Q: How does a binder cover a helical surface where aromatic and aliphatic side chains lie among lysines? It has to bury the greasy groups without stranding the charges. The target here is a signal transduction histidine kinase dimerisation/phosphoacceptor domain-containing protein from Candidatus Colwellbacteria, and the binder is a nanobody.

Target: MENPGEGQEDHLRVLKHNLKTPLTVVKGYLSFWKNDSNLRFPPKKQKEFVMKALENAEKLEELINTTFEEIMKDYEKKENKVI

Starting nanobody: QVQLQESGGGLVQPGGSLRLSCAASGSISGGDVMGWYRQAPGKQREPVAISINPGVTEYAEPVKGRFTISRDNAQNKVYLQMNSLKPEDTAVYYCWLYNLPTDSFSWGQGTQVTVSS

Modelled complex:
Amino acid sequence: MENPGEGQEDHLRVLKHNLKTPLTVVKGYLSFWKNDSNLRFPPKKQKEFVMKALENAEKLEELINTTFEEIMKDYEKKENKVI
Amino acid sequence: QVQLQESGGGLVQPGGSLRLSCAASGSISGGDVMGWYRQAPGKQREPVAISINPGVTEYAEPVKGRFTISRDNAQNKVYLQMNSLKPEDTAVYYCWLYNLPTDSFSWGQGTQVTVSS
């Protein structure tokens, strides 16, 4: 018989992973600026990469908001089932 | 530090294809950014392709549409599929890996690609 909290824990692990994906992309694009001496991208490309980092930060913000709403809905459903 | 070893270089005719492989001596984590750069004789090295993760890639304009970077984290390998090769693609190709969590780079030793009639 499954532990009542096990399904919720797996859901949170998936949500954490989904949030980390755009965060990793943000950090990836910014790392090219930080490591210019090693990678030497042209200035136009570096500017493009910073803009892409911003785009992915905005995606992360939206994903955080929707993830929080999903967690709150799931939490409320479990509260109602106990009643 | 992860050690990197490239393979798959060689002599090919214009319009031909090659697949470069880069084997890592240690585990490749999901936090690794990987890529290829190249250096032709007498020229500055230049970036070719980047994989931030399997779904997020960047290409230098001269190779866009012709080259494809991919990765196999389970086998600790990075690939560069090079199609429609041109003489100007002649260079030593280097694999690199950047570990975001530890802020560390690893560089390969290079593999020669020569595109000539």
């Amino acid at each position: 018989m499954e532990n009542p909290g096990e399904g919720q824990e797996d859901h949170l692990r998936v949500l954490k992973h989904n949030l980390k994906t755009p965060l990793t992309v943000v950090k990836g694009y910014l790392s090219f600026w930080k490591n210019d001496s090693n990678l030497r991208f042209p200035p136009k490309k570096q500017k493009e990469f910073v803009m892409k980092a911003l785009e992915n930060a905005e995606k992360l913000e939206e994903l955080i908001n929707t993830t929080f709403e999903e967690i709150m809905k799931d939490y409320e459903k479990k509260e109602n089932k106990v009643i | 530090q992860v050690q990197l070893q490239e393979s798959g270089g060689g002599l090919v005719q214009p319009g031909g294809s090659l697949r470069l492989s880069c084997a890592a001596s240690g585990s490749i984590s999901g936090g690794d950014v990987m890529g290829w750069y190249r250096q032709a004789p007498g020229k500055q090295r230049e970036p070719v392709a980047i994989s931030i993760n399997p779904g997020v890639t960047e290409y230098a304009e001269p190779v866009k549409g012709r080259f494809t970077i991919s990765r196999d984290n389970a086998q600790n390998k990075v690939y560069l599929q090079m199609n429609s090769l041109k003489p100007e693609d002649t260079a030593v190709y280097y694999c690199w890996l950047y570990n975001l969590p530890t802020d560390s780079f690893s560089w390969g030793q290079g593999t020669q690609v020569t595109v000539s009639s």

A: Every structure and binding outcome here is a computed prediction, with no assay behind it. Numbering runs sequentially along each chain, not by an antibody scheme. Each trial makes swaps in the baseline, the best nanobody so far.

Q: What does Asn53Thr/Val56Pro/Tyr59Asp do?

A: It ranks about level with the start, which remains the baseline. Pro56 rests against target Val25 and Tyr29 as valine did, while positions 53 and 59 still only graze the target. Added packing, of binder Ile52 on target Thr24 and binder Pro54 on target Thr21, brings no net gain.

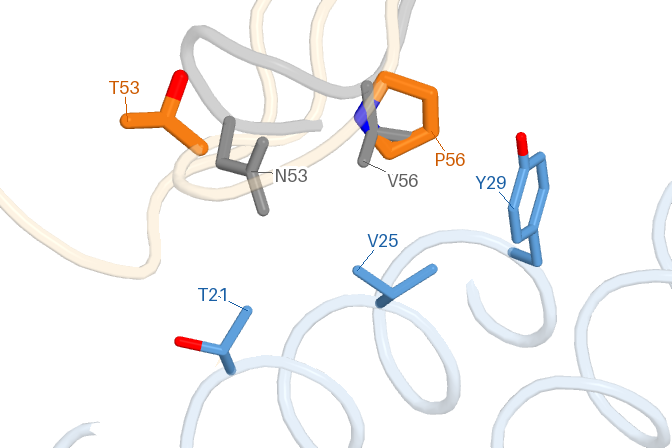
Val56Pro and Asn53Thr, with old side chains gray, new ones orange, and target Thr21, Val25 and Tyr29 blue. Throughout, dashed lines are the polar contacts of just the one model drawn; the text counts only contacts that most of the models share.

Q: And Ser29Thr?

A: The calculation has no real preference. Neither side chain at this CDR1 position makes lasting contact with the target.

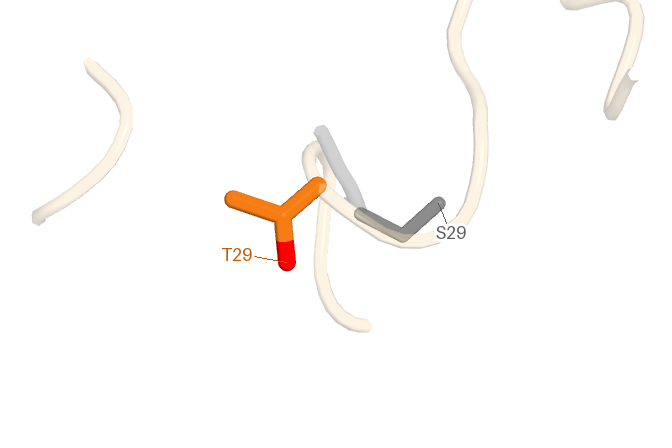
Ser29Thr, with no target residue near enough to draw.

Q: Thr57Leu?

A: The rank hardly moves, so the baseline stays. Polar or greasy, this CDR2 residue has no stable target partner.

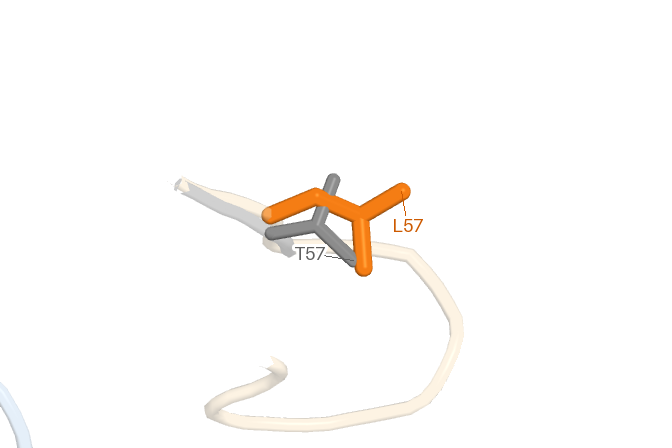
Thr57Leu, with no target residue in drawing range.

Q: How about Gly30Ile/Ile52Tyr/Leu100Trp?

A: That ranks far lower. In the baseline, Ile52 lies against target Gly28, Tyr29 and Phe32, Leu100 meets target Lys27 and Gly28, and Gly30 brushes target Thr24. The variant cannot be placed reliably. Every replacement is bulkier, so crowding is plausible, but no single swap can be blamed.

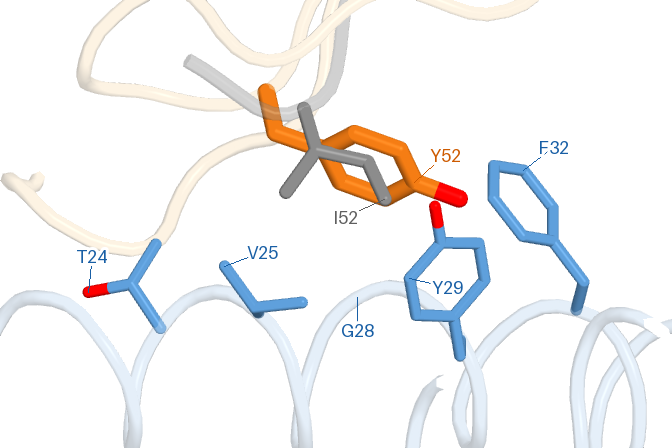
Ile52Tyr beside target Gly28, Tyr29 and Phe32.

Q: What comes of Glu58Tyr/Trp96Lys/Leu100Glu?

A: Binding is far less likely, by the model. Binder Glu58 had hydrogen-bonded to target Tyr29 and formed salt bridges with target Lys45 and Lys52, while Trp96 covered target Leu39. The swaps remove that carboxylate and put charges at packing positions, leaving no dependable pose.

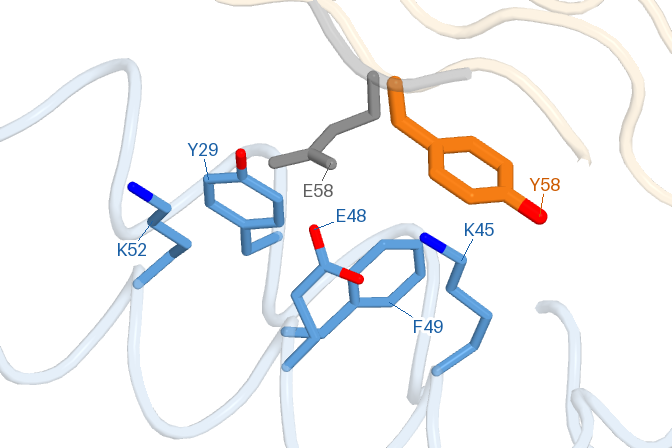
Glu58Tyr among target Tyr29, Lys45 and Lys52.

Q: Glu58Leu on its own?

A: The calculation strongly disfavors it. Leucine could in principle pack against target Tyr29 and Phe49 as glutamate does, but it cannot accept a hydrogen bond or pair with lysine. With the pose unresolved, that explanation is an inference.

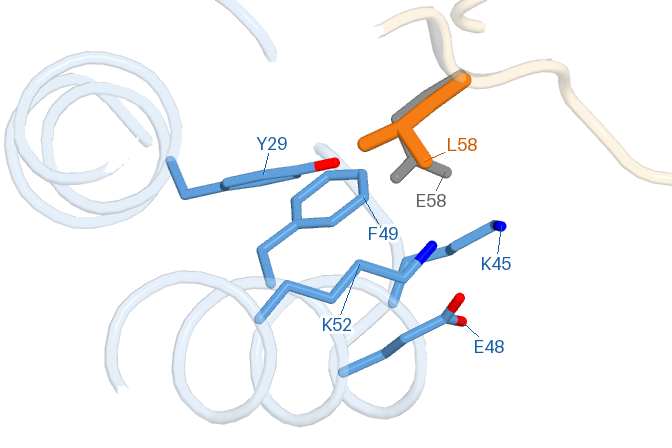
Glu58Leu laid onto the baseline pose, near target Tyr29, Phe49 and Lys52.

Q: What about Ile50Tyr/Ile52Leu/Glu58Tyr?

A: It ranks far below the baseline. Binder Ile50 had nestled among target Phe32, Phe41 and Phe49, where tyrosine may be too large. No convincing complex emerges, though, and losing Glu58 could suffice.

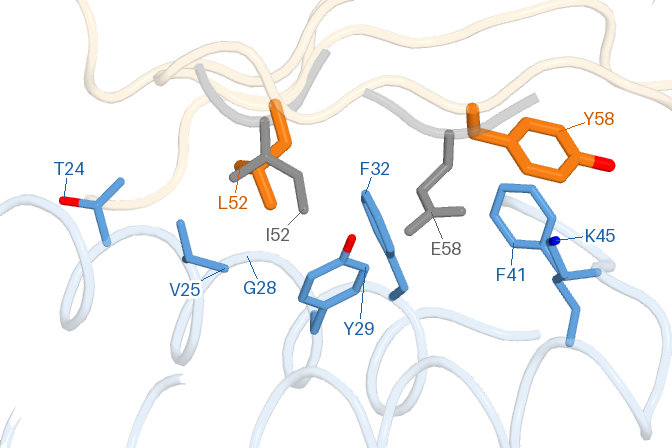
Glu58Tyr and Ile52Leu near target Tyr29, Phe32 and Lys45.

Q: And Ile52Thr?

A: By the model, this variant is much less likely to bind, and its placement is uncertain. Threonine keeps isoleucine's branching but is shorter and polar. It probably covers the target poorly at Gly28, where the lack of a side chain leaves room beside aromatic rings.

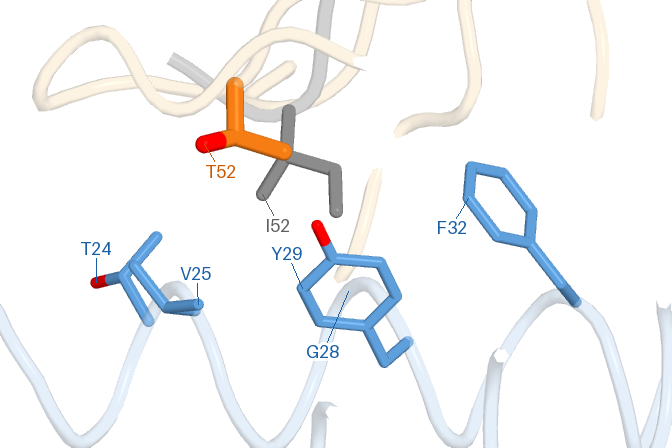
Ile52Thr facing target Gly28, Tyr29 and Phe32.

Q: How does Ile52Ala/Tyr98Trp fare?

A: It ranks far lower, with no trustworthy pose. Alanine removes most of the hydrocarbon at 52, and tryptophan enlarges a CDR3 residue that lay against target Ser31. The previous trial makes position 52 a reasonable suspect.

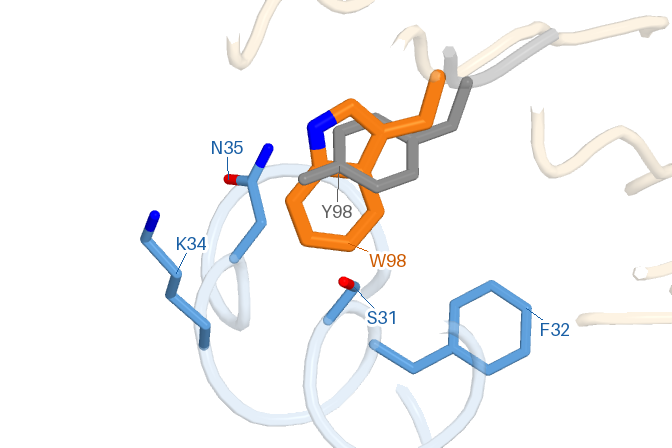
Tyr98Trp near target Ser31, Lys34 and Asn35.

Q: Glu58Ala?

A: This is heavily disfavored by the calculation, and no clear docking remains. Alanine is too short to reproduce glutamate's contacts. Since the larger leucine also fell, the carboxylate's polar bonds seem to matter.

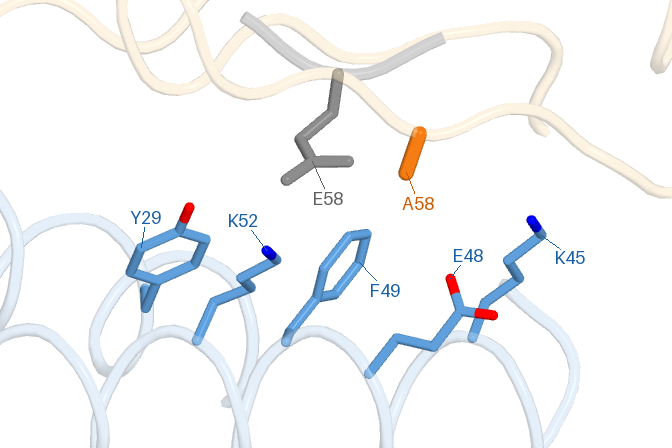
Glu58Ala with target Tyr29, Lys45 and Lys52.

Q: What happens with Ile50Leu/Ile52Met/Tyr98Asp?

A: The design ranks lower and lacks a reliable pose. Positions 50 and 52 stay hydrophobic, so shape may matter against the target's rings, but the new charge at 98 could also be responsible.

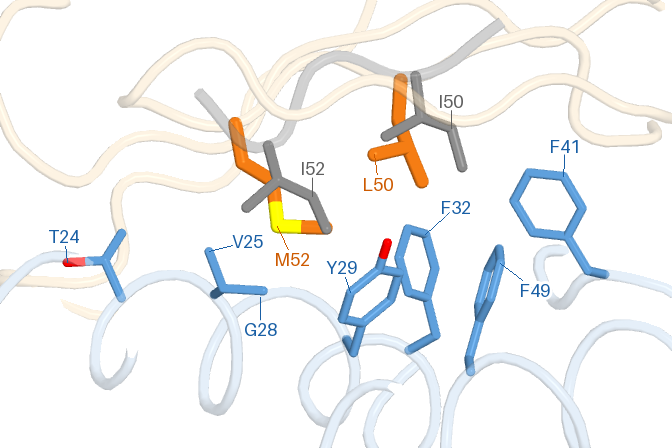
Ile52Met and Ile50Leu by target Phe32, Phe41 and Phe49.

Q: And Ile52Thr/Tyr59Phe?

A: It is far less likely to bind, by the model, with no settled placement. Binder Tyr59 only skimmed target Lys45, and removing its hydroxyl does not rescue Thr52.

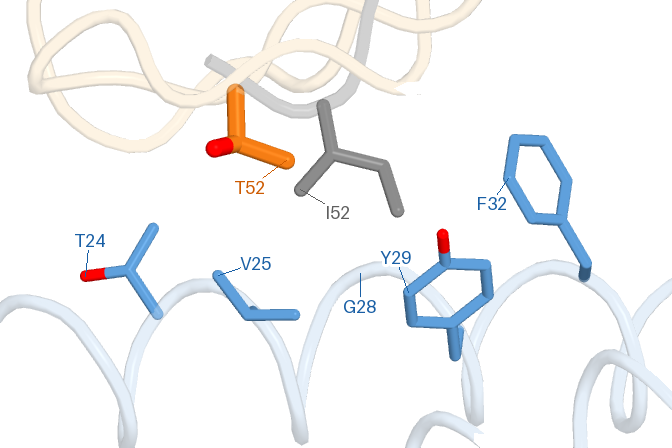
Ile52Thr near target Val25, Gly28 and Tyr29.

Q: What does Leu100Arg do?

A: It lowers the rank. Leucine packed against target Lys27 and Gly28. Arginine keeps only Lys27 and brings a positive charge close to that lysine, which suggests repulsion. Elsewhere, binder Trp96 gains target Phe32 and binder Phe105 loses target Asn38.

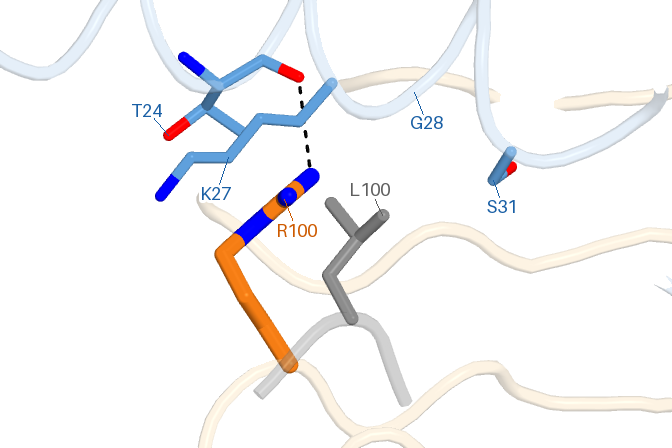
Leu100Arg beside target Lys27 and Gly28.

Q: Phe105Thr?

A: The calculation favors it, and it becomes the baseline. The CDR3 phenylalanine lay against target Asn35, Asn38 and Leu39, whereas threonine has no persistent contact. Binder Trp96 gains target Phe32, but it did so with Leu100Arg too, so contacts do not fully explain the result. Perhaps a large ring suits this partly polar patch poorly.

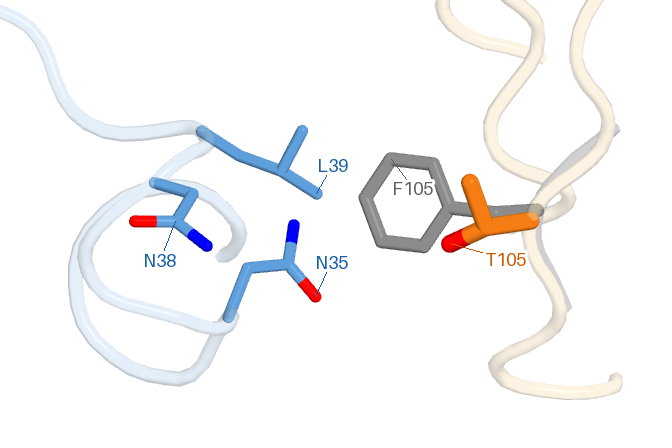
Phe105Thr near target Asn35, Asn38 and Leu39.

Q: How about Asn53Leu/Thr105Gln?

A: This ranks higher, and both swaps carry forward. Leu53 packs against target Thr24 and Val25, which asparagine only brushed, and the longer Gln105 hydrogen-bonds to target Asn35. Binder Trp96 loses target Leu39. Hydrocarbon meeting hydrocarbon and amide meeting amide could each help, but the trial cannot separate them.

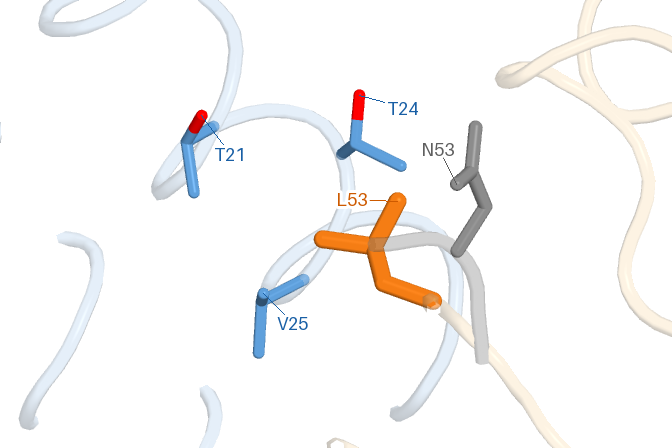
Asn53Leu by target Thr21, Thr24 and Val25.

Q: And Gly30Asn/Gly55Asp/Tyr98Leu?

A: Binding becomes more likely, by the model, so all three join the baseline. Position 30 still grazes target Thr24, and 55 still has no regular partner. Leu98 trades tyrosine's packing on target Ser31 for light contact with Ser31 and Asn35. Binder Trp96 and Gln105 now rest on target Leu39, so the benefit may be indirect.

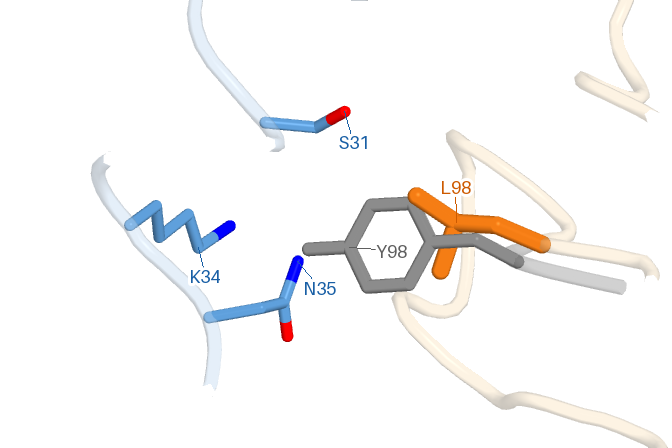
Tyr98Leu near target Ser31, Lys34 and Asn35.

Q: What of Ile50Gln/Val56Tyr?

A: It ranks far lower and cannot be docked with confidence. Glutamine puts a polar amide where isoleucine met the target's phenylalanines, and tyrosine adds bulk where valine met target Val25 and Tyr29. Either could be costly.

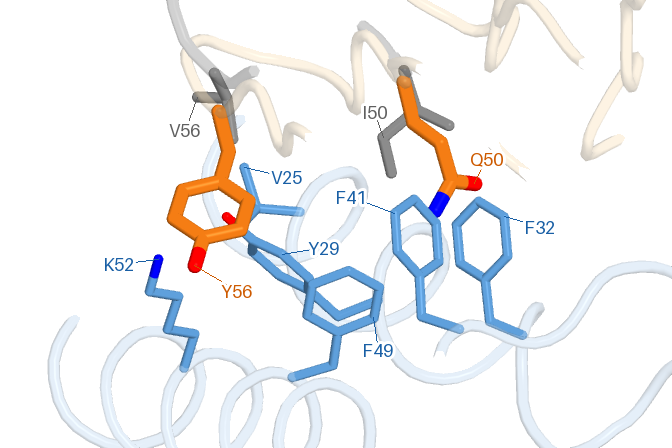
Val56Tyr and Ile50Gln laid onto the baseline pose, near target Val25, Tyr29 and Phe32.

Q: And Ile52Met/Leu53Val/Glu58Ile?

A: The calculation disfavors it sharply. Met52 adds packing on target Phe32, and Val53 on target Thr24. Ile58 lies against target Tyr29, Phe32 and Phe49, but glutamate's hydrogen bond and salt bridges are gone. Binder Glu61 also loses its bridge to target Lys45, and binder Gln105 and Trp107 leave target Leu39, although binder Gln44 gains a hydrogen bond to target Arg40. The new contacts apparently cannot offset those losses.

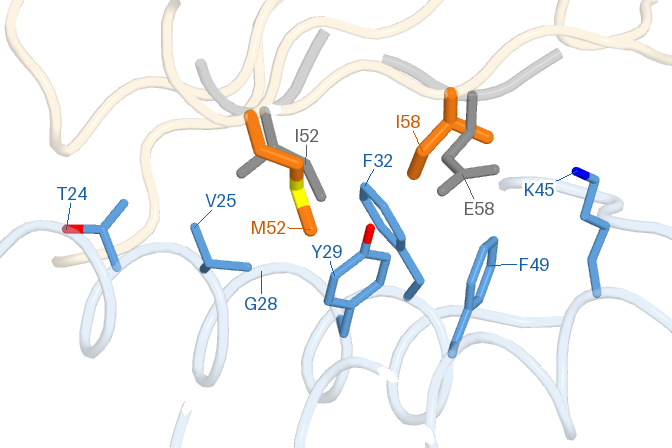
Glu58Ile and Ile52Met among target Tyr29, Phe32, Lys45 and Phe49.

Q: Which design is best overall?

A: The one carrying Gly30Asn/Asn53Leu/Gly55Asp/Tyr98Leu/Phe105Gln. It ranks far higher than the start, with moderate confidence in its predicted interface.

Final nanobody: QVQLQESGGGLVQPGGSLRLSCAASGSISNGDVMGWYRQAPGKQREPVAISILPDVTEYAEPVKGRFTISRDNAQNKVYLQMNSLKPEDTAVYYCWLLNLPTDSQSWGQGTQVTVSS

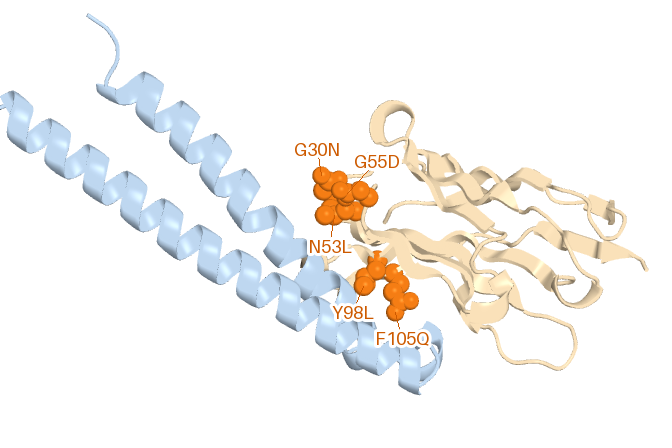
The final complex, with the target pale blue, the binder pale orange and side chains that differ from the start as orange spheres.

Q: So what does this target want from a binder?

A: The predictions favor a branched, hydrophobic CDR2 face: Ile50 against target Phe32, Phe41 and Phe49, Ile52 over target Gly28 and Tyr29, and Leu53 and Val56 on target Val25. Alongside it they favor Glu58, whose carboxylate engages target Tyr29, Lys45 and Lys52. Single swaps support Ile52 and Glu58 directly, while the evidence for the others comes from combinations.

In CDR3, the favored design has Trp96 on target Phe32 and Leu39, Asp103 paired with target Lys34, uncharged Leu100 beside target Lys27, and a polar side chain in place of phenylalanine at 105. The calculations argue against making 58 nonpolar, making 52 smaller and polar, or putting a positive charge at 100, and, less directly, against disturbing Ile50.